The starting design is a nanobody (VHH) directed at a tetrapod alpha-macroglobulin-like TED domain-containing protein.

Target sequence: MMGAALQNIDRLLAMPHGCGEQNMVRFAPNIYIQQYLEKSGQLTPEIRDKAQGFLKSGYQRELKYKHDDGSYSAFGKSDATGNTWLTAFVVKCFGQARPYIFIDQQHIEDALKWLQQHQMESGCFQSVGKLLNNALQV

Starting design: QVQLVESGGGLVQPGGSLRLSCVDSRSFSSGIFANWYRQAPGKERELVAALSPNGEANYADSVKGRFTISRDNAKNTVYLQMRDLKPEDTAVYYCNLLDAERFLESPWGQGTQVTVSS

A model of the two together, with the target as the first chain:
């Protein structure tokens, strides 16, 4: 079941790594490539298993960058405070990953609580509302 | 082809200052994280500064209070202002752009050498 189009698209599947931000930017394609291939009828079990394995690894890695208050940042707990934009991005990506891998919903809820408490100074007001809606679907 | 070009490095005495620049050939999007990494000989590449799309900045403990990351979206340029430089800051410095809307990461550039010695 390996066509040239599948090989070209699946090269974007990659093991997430790096700091909290880099890990999440690499995490998300493992979701969207599966969605695309599903819609086009081209998702093979091999590609699906690879993508879900990368999602599991990226999820566990991102938790290293979680603060006790539920926020996330580029350096994790060595940062004085969580990062508003990254925390919102984590909520979005974890919410979108729920159909594919186990995500402990407590992480999403912790991050949303933190965002609601800190959103006004970031100017990311509309982004938090959209992420809440997306993360709670399914 | 996306290419990052780092510049502004050089030889400087301890306590000196440098401003590094990073230019992307593509226009910045609204979802760009901008980062500076460094790599000393025989060591792993390490993150030293991160700038989120909304302007929040984070710094490694070793550079807090001395380095400032910023960007100029009109010029598609990210800066690292380094002050009070120390010999342990000697490294090749690399810029990295992360597009959270397109899920793209810039390839690593050649970097710019910073050498701090008396």
């Amino acid at each position: 079941m390996m066509g040239a189009a599948l090989q070209n698209i699946d090269r974007l599947l990659a093991m997430p790594h790096g700091c909290g931000e880099q890990n999440m930017v690499r995490f998300a394609p493992n979701i969207y490539i599966q969605q695309y291939l599903e819609k086009s009828g081209q998702l093979t079990p091999e590609i699906r298993d690879k993508a879900q394995g990368f999602l599991k690894s990226g999820y566990q890695r991102e938790l290293k960058y979680k603060h006790d208050d539920g926020s996330y940042s580029a350096f994790g707990k060595s940062d004085a405070t969580g990062n508003t934009w990254l925390t919102a991005f984590v909520v979005k990506c974890f919410g979108q990953a729920r159909p594919y891998i186990f995500i402990d919903q407590q992480h999403i809820e912790d991050a949303l609580k933190w965002l609601q408490q800190h959103q006004m100074e970031s100017g990311c007001f509309q982004s938090v509302g959209k992420l809440l809606n997306n993360a709670l679907q399914v | 082809q996306v290419q990052l070009v780092e510049s502004g490095g050089g030889l400087v005495q301890p306590g000196g200052s440098l401003r590094l620049s990073c230019v992307d050939s593509r226009s910045f999007s609204s979802g760009i994280f901008a980062n500076w990494y460094r790599q000393a000989p025989g060591k792993e590449r390490e993150l030293v500064a991160a700038l989120s799309p909304n302007g929040e900045a984070n710094y490694a403990d070793s550079v807090k209070g001395r380095f400032t990351i910023s960007r100029d979206n009109a010029k598609n340029t990210v800066y690292l202002q380094m002050r009070d430089l120390k010999p342990e800051d000697t490294a090749v410095y690399y810029c990295n752009l992360l597009d959270a809307e397109r899920f793209l990461e810039s390839p690593w550039g050649q970097g710019t050498q910073v050498t701090v010695s008396s």

Numbering runs sequentially along each chain rather than by an antibody scheme. All structures and outcomes here are computed from models of the interface, not measured.

The binder's CDR3 lies along the target helix carrying Gln22, Val25 and Arg26. Its CDR2 meets target Asn83, Thr84 and Trp85, while framework residues rest against target Cys19 and Phe75. Substitutions are always in the binder, and each design is built on and compared with the running best, initially this one.

Is binding preserved in the p.Phe103Ile design?

Prediction: No, it is greatly reduced. In CDR3, Phe103 lies against target Ala28, Pro29, Tyr32 and Phe89, whereas the isoleucine design cannot be placed reliably. A shorter, branched side chain probably covers this nonpolar patch less well than a flat ring.

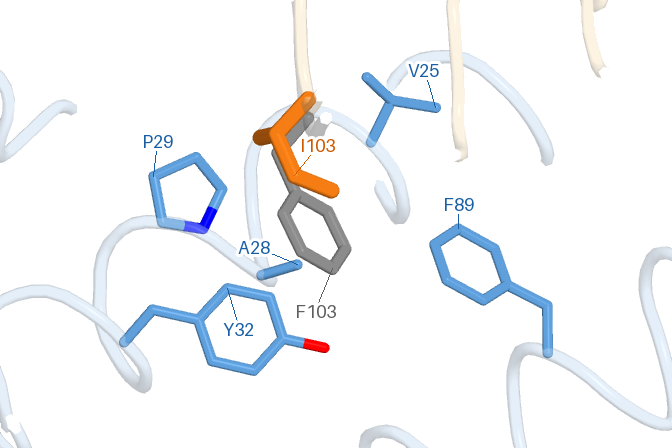
p.Phe103Ile near target Pro29, Tyr32 and Phe89, with the old side chain gray, the new one orange and target residues blue. Throughout, dashed lines are the polar contacts of just the one model drawn; the description keeps to bonds found in a majority of the models.

Is there any binding penalty from p.Asn58Gly, p.Phe103Trp and p.Glu105Asp?

Prediction: Yes, a large one. Glycine removes a CDR2 side chain that hydrogen-bonds to target Asn83, tryptophan enlarges the ring at 103, and aspartate shortens the CDR3 acid that pairs with target Arg26. No dependable model of the complex emerges, and the cause cannot be narrowed down.

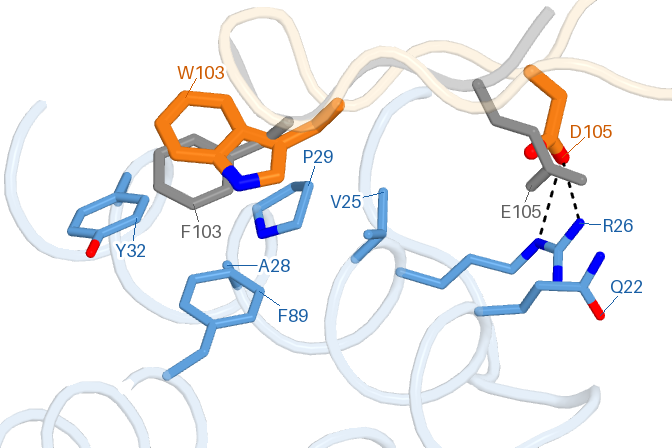
p.Phe103Trp and p.Glu105Asp near target Gln22, Arg26 and Tyr32.

Is the p.Glu56Arg design a poorer binder than the running best?

Prediction: Yes, far poorer. Glu56 in CDR2 hydrogen-bonds to target Thr84 and to the backbone of Thr84 and Trp85. Backbone NH groups suit an acceptor such as carboxylate, a role arginine cannot fill. That may be why this design finds no convincing position.

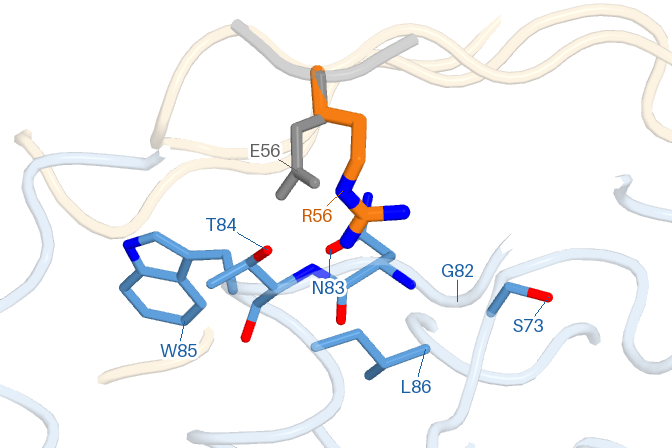
p.Glu56Arg, laid onto the earlier design's pose, near target Asn83, Thr84 and Trp85.

Are p.Asn58Glu, p.Tyr59Gln and p.Leu104Arg bad news for binding?

Prediction: No, binding rises. Glu58 keeps the hydrogen bond to target Asn83 and fits more closely against it and Ala74, despite like charges nearby on target Glu21 and Asp79. Positions 59 (CDR2) and 104 (CDR3) only graze the target, before and after. Glutamate's reach may help, though it is not tested alone. All three carry forward.

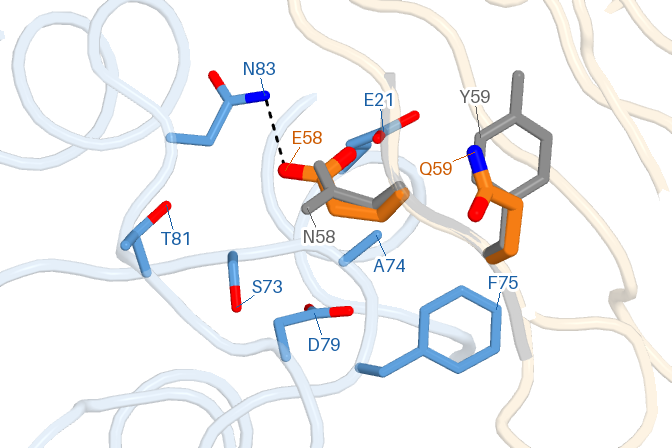
p.Asn58Glu and p.Tyr59Gln near target Ala74, Phe75, Asp79 and Asn83.

What do p.Pro53Ser, p.Glu58Tyr and p.Leu98Asp do to binding strength?

Prediction: It falls sharply, and the binder's placement becomes uncertain. The substitutions remove a CDR2 proline resting on target Trp85, replace the glutamate bonded to target Asn83, and put an acid where CDR3's Leu98 touches target Glu21. Repulsion there is one possible cause.

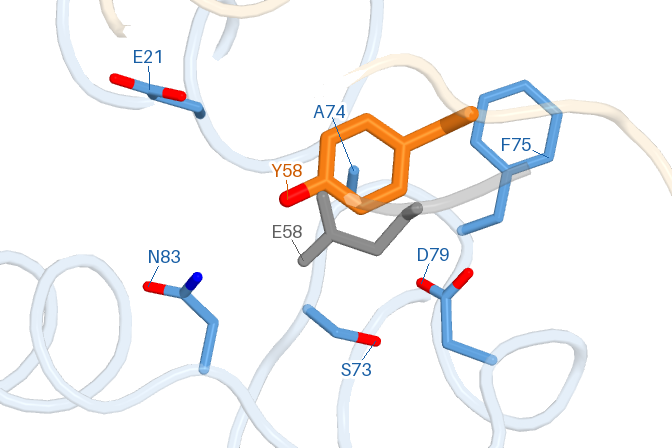
p.Glu58Tyr near target Phe75, Asp79 and Asn83.

Does binding survive p.Ile32Leu, p.Phe33Val and p.Asn54Asp?

Prediction: It survives and improves. In CDR1, position 32 stays clear of the target, and Val33 still touches target Glu21 and Trp85. Asp54 in CDR2 keeps target Trp85 but leaves Cys124. Binder Asn35 and Tyr37 settle against target Gln22, and Ser52 against Trp85, while CDR3 sheds some contacts. The smaller valine may permit this reseating, but the credit is shared. All three carry forward.

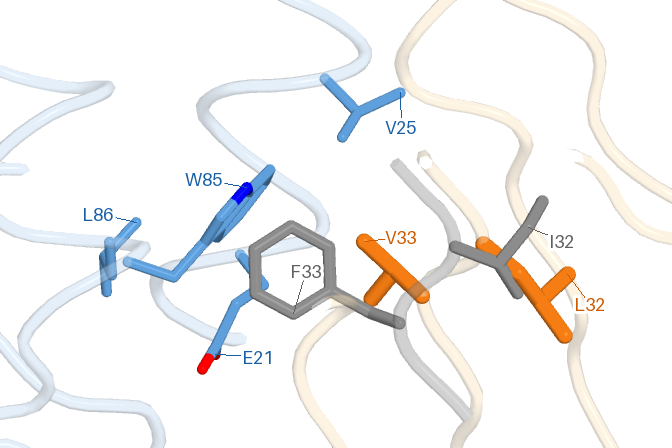
p.Phe33Val and p.Ile32Leu near target Glu21 and Trp85.

Do p.Asn35Leu, p.Ser52Asn and p.Asn96Arg carry a binding penalty?

Prediction: Yes, they do. Asn35 (CDR1) and Asn96 (CDR3) both meet target Gln22. Leu35 touches target Cys19 instead, and Arg96 gives up the hydrogen bond and sits near target Arg26, a like charge. Asn52 (CDR2) adds a bond to target Glu21, apparently too little to compensate.

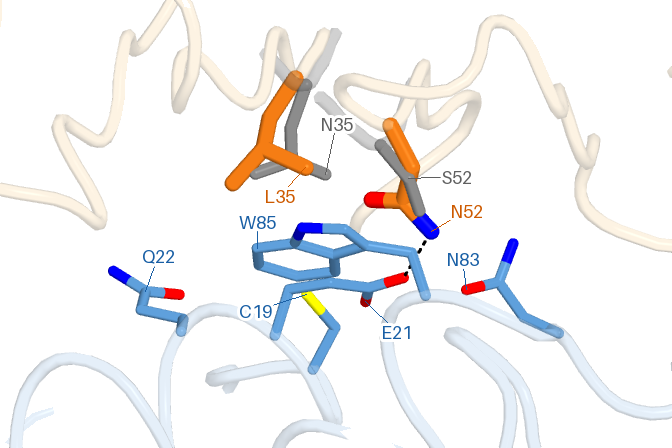
p.Ser52Asn and p.Asn35Leu near target Cys19, Glu21, Gln22 and Asn83.

Is the design with p.Glu58Thr, p.Gln59Trp and p.Ala100Thr a poorer binder than the running best?

Prediction: Yes, much poorer. Thr58 retains only target Phe75, losing the bond to Asn83. Trp59 remains peripheral, and Thr100 in CDR3 adds target Val25. Binder Ser52 and Asp54 slip off target Trp85, suggesting that CDR2 loosens more widely.

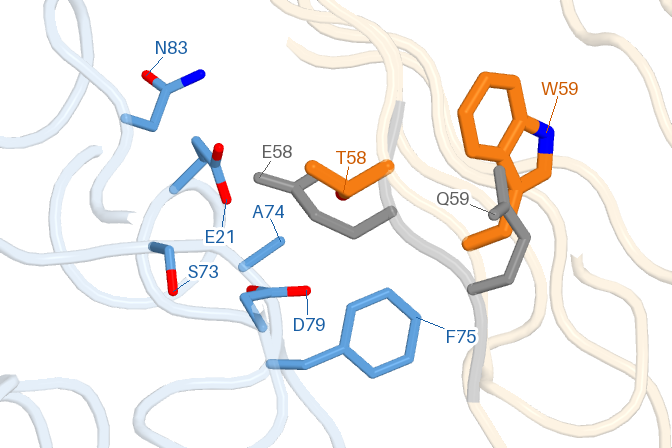
p.Glu58Thr and p.Gln59Trp near target Phe75, Asp79 and Asn83.

Do p.Ser52Tyr, p.Leu98Ile and p.Phe103Trp spell trouble for binding?

Prediction: Yes, binding suffers badly. Tyr52 trades its bond to target Asn83 for one to the Ala74 backbone and leaves Trp85. Ile98 keeps leucine's partners, while Trp103 gains target Val25 and Phe89 but loses Pro29. The bulkier rings may displace their neighbors, as binder Asn35 and Asp54 also lose contacts.

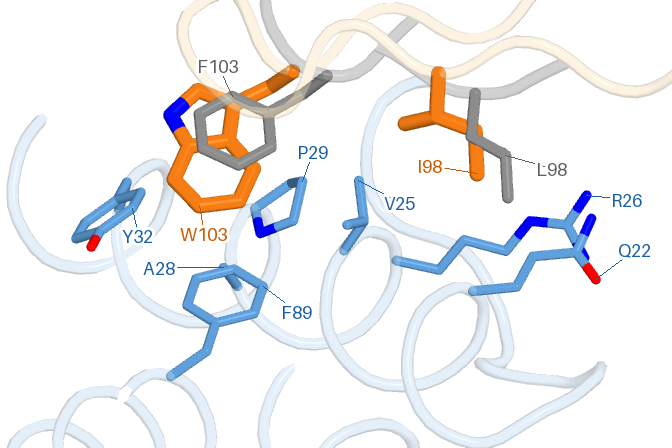
p.Phe103Trp and p.Leu98Ile near target Val25, Pro29, Tyr32 and Phe89.

How does p.Gly31Ala affect binding strength?

Prediction: It increases. Neither residue at this CDR1 position makes lasting contact with the target, so contacts do not explain the gain. Alanine restricts the backbone more than glycine and might steady the loop. It carries forward.

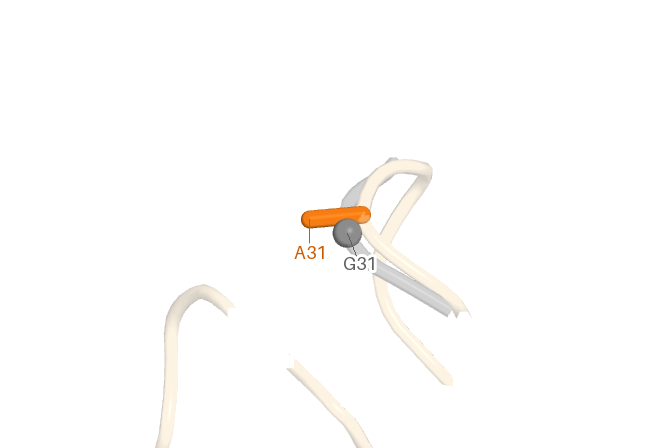
p.Gly31Ala, with no target residue near enough to draw.

Is binding preserved with p.Ser52Asn alone?

Prediction: No, it is reduced. In the running best, Ser52 hydrogen-bonds to target Glu21 and Asn83. Asparagine keeps the Asn83 bond and the Trp85 contact but merely touches Glu21. Since the earlier Asn52 design makes both bonds and also falls short, serine's small size may matter too.

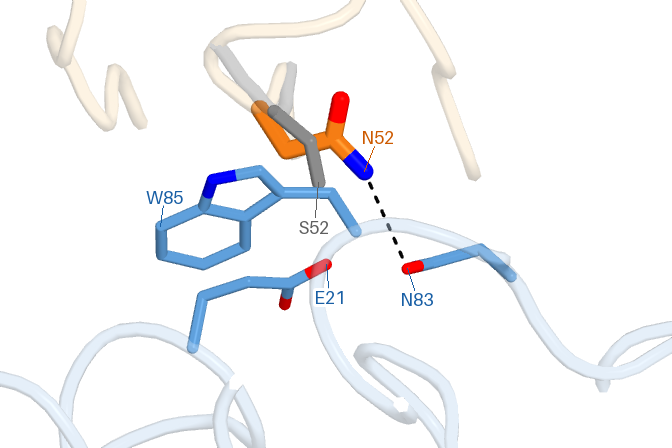
p.Ser52Asn near target Glu21, Asn83 and Trp85.

Is there any binding penalty from p.Phe103Tyr?

Prediction: Essentially none, and no bonus either. Tyrosine keeps target Ala28 and Pro29 and exchanges Tyr32 for Val25. A similar ring seems to serve about equally well. Phe103 stays.

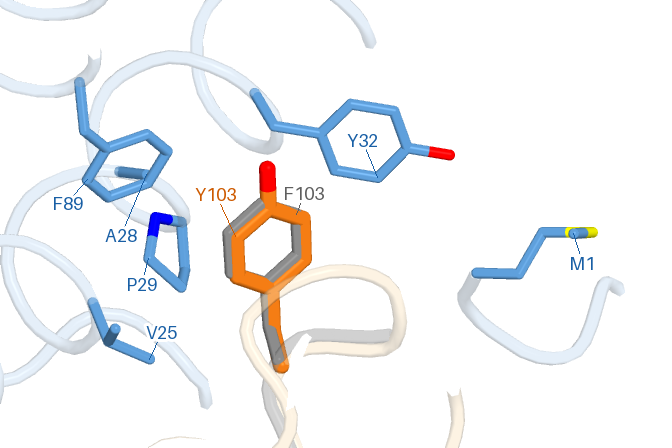
p.Phe103Tyr near target Val25, Ala28, Pro29 and Tyr32.

Does the p.Glu56Tyr design bind more weakly than the running best?

Prediction: Yes, it is weaker. Tyrosine hydrogen-bonds to target Thr81 and still touches Asn83, but glutamate's bonds to Thr84 and Trp85 vanish. Binder Ser52 and Asp54 also leave target Trp85. As with arginine, the missing carboxylate is the likely cause.

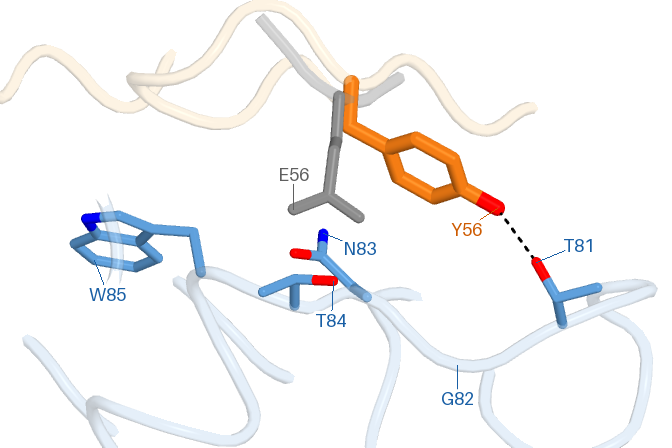
p.Glu56Tyr near target Thr81, Asn83, Thr84 and Trp85.

Are p.Val33Ile, p.Ala100Val and p.Phe103Met bad news for binding?

Prediction: Yes, binding suffers. Ile33 adds target Val25 and Val100 adds target Phe89, but Met103 loses target Ala28, and binder Asp54 leaves target Trp85. The extra nonpolar contact apparently fails to offset these losses.

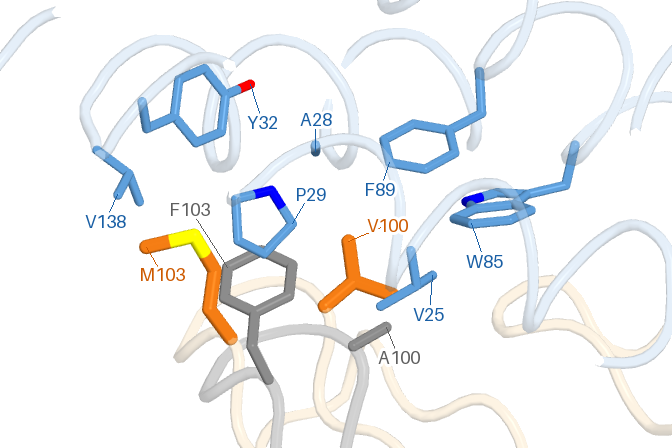
p.Phe103Met and p.Ala100Val near target Pro29, Tyr32, Trp85 and Phe89.

What is the impact of p.Val33Ile, p.Leu98Ile and p.Phe103Met on binding strength?

Prediction: It drops steeply. Ile33 again reaches target Val25 and Ile98 keeps target Gln22 and Val25, but Met103 holds only target Pro29. Binder Ser52 loses its bond to target Glu21, and Asp54 its contact with Trp85. Isoleucine's branching at 98 may contribute, though it is never isolated.

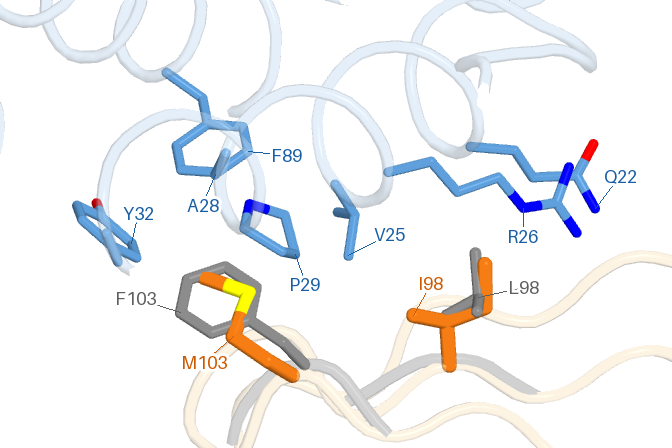
p.Phe103Met and p.Leu98Ile near target Gln22, Val25 and Pro29.

Does binding hold up in the p.Asn35Arg design?

Prediction: No, it is greatly reduced. Arginine still hydrogen-bonds to target Gln22 but lacks asparagine's close fit. Binder Asn96 loses its own bond to that glutamine, and Ser52 and Asp54 lose their links to target Glu21 and Trp85, respectively. The long side chain probably crowds a compact polar network.

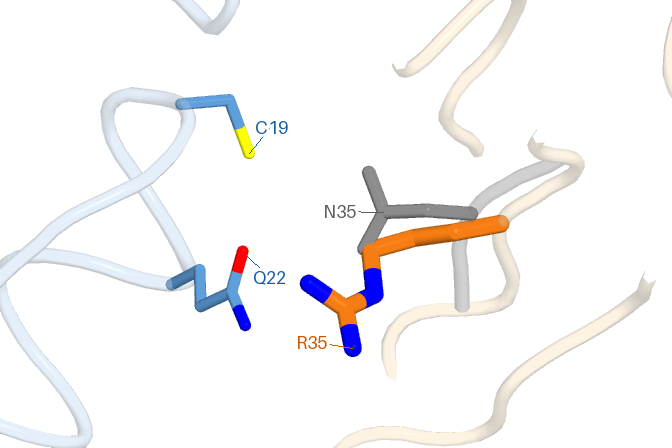
p.Asn35Arg near target Cys19 and Gln22.

The best design overall combines p.Gly31Ala, p.Ile32Leu, p.Phe33Val, p.Asn54Asp, p.Asn58Glu, p.Tyr59Gln and p.Leu104Arg. Its interface is modelled with confidence, and it is predicted to bind far better than the start.

Final design: QVQLVESGGGLVQPGGSLRLSCVDSRSFSSALVANWYRQAPGKERELVAALSPDGEAEQADSVKGRFTISRDNAKNTVYLQMRDLKPEDTAVYYCNLLDAERFRESPWGQGTQVTVSS

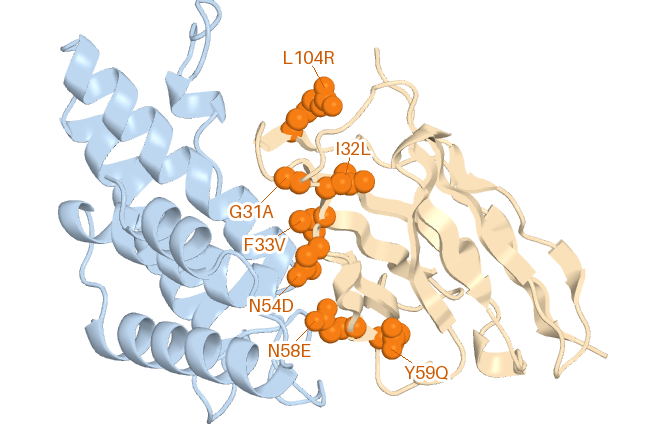
The final complex, with the target pale blue, the binder pale orange and side chains that differ from the start as orange spheres.

For this target, the predictions favor Glu56 bonded to the backbone of target Thr84 and Trp85, with a small Ser52 and the longer Glu58 engaging target Asn83. They favor compact binder residues around target Trp85 (Val33, Pro53, Asp54, Ala100) and polar ones around target Gln22 (Asn35, Tyr37, Asn96). The target's helical patch at Ala28 and Pro29 suits phenylalanine or tyrosine at binder position 103. Leu98 on target Val25 and Glu105 opposite target Arg26 are worth keeping, though neither is varied alone, and alanine is preferred to glycine at binder position 31.

The predictions argue against replacing the acid at 56, enlarging 35 or 52, or giving up the ring at 103. New contacts do not appear to pay when they pull CDR2 away from target Trp85.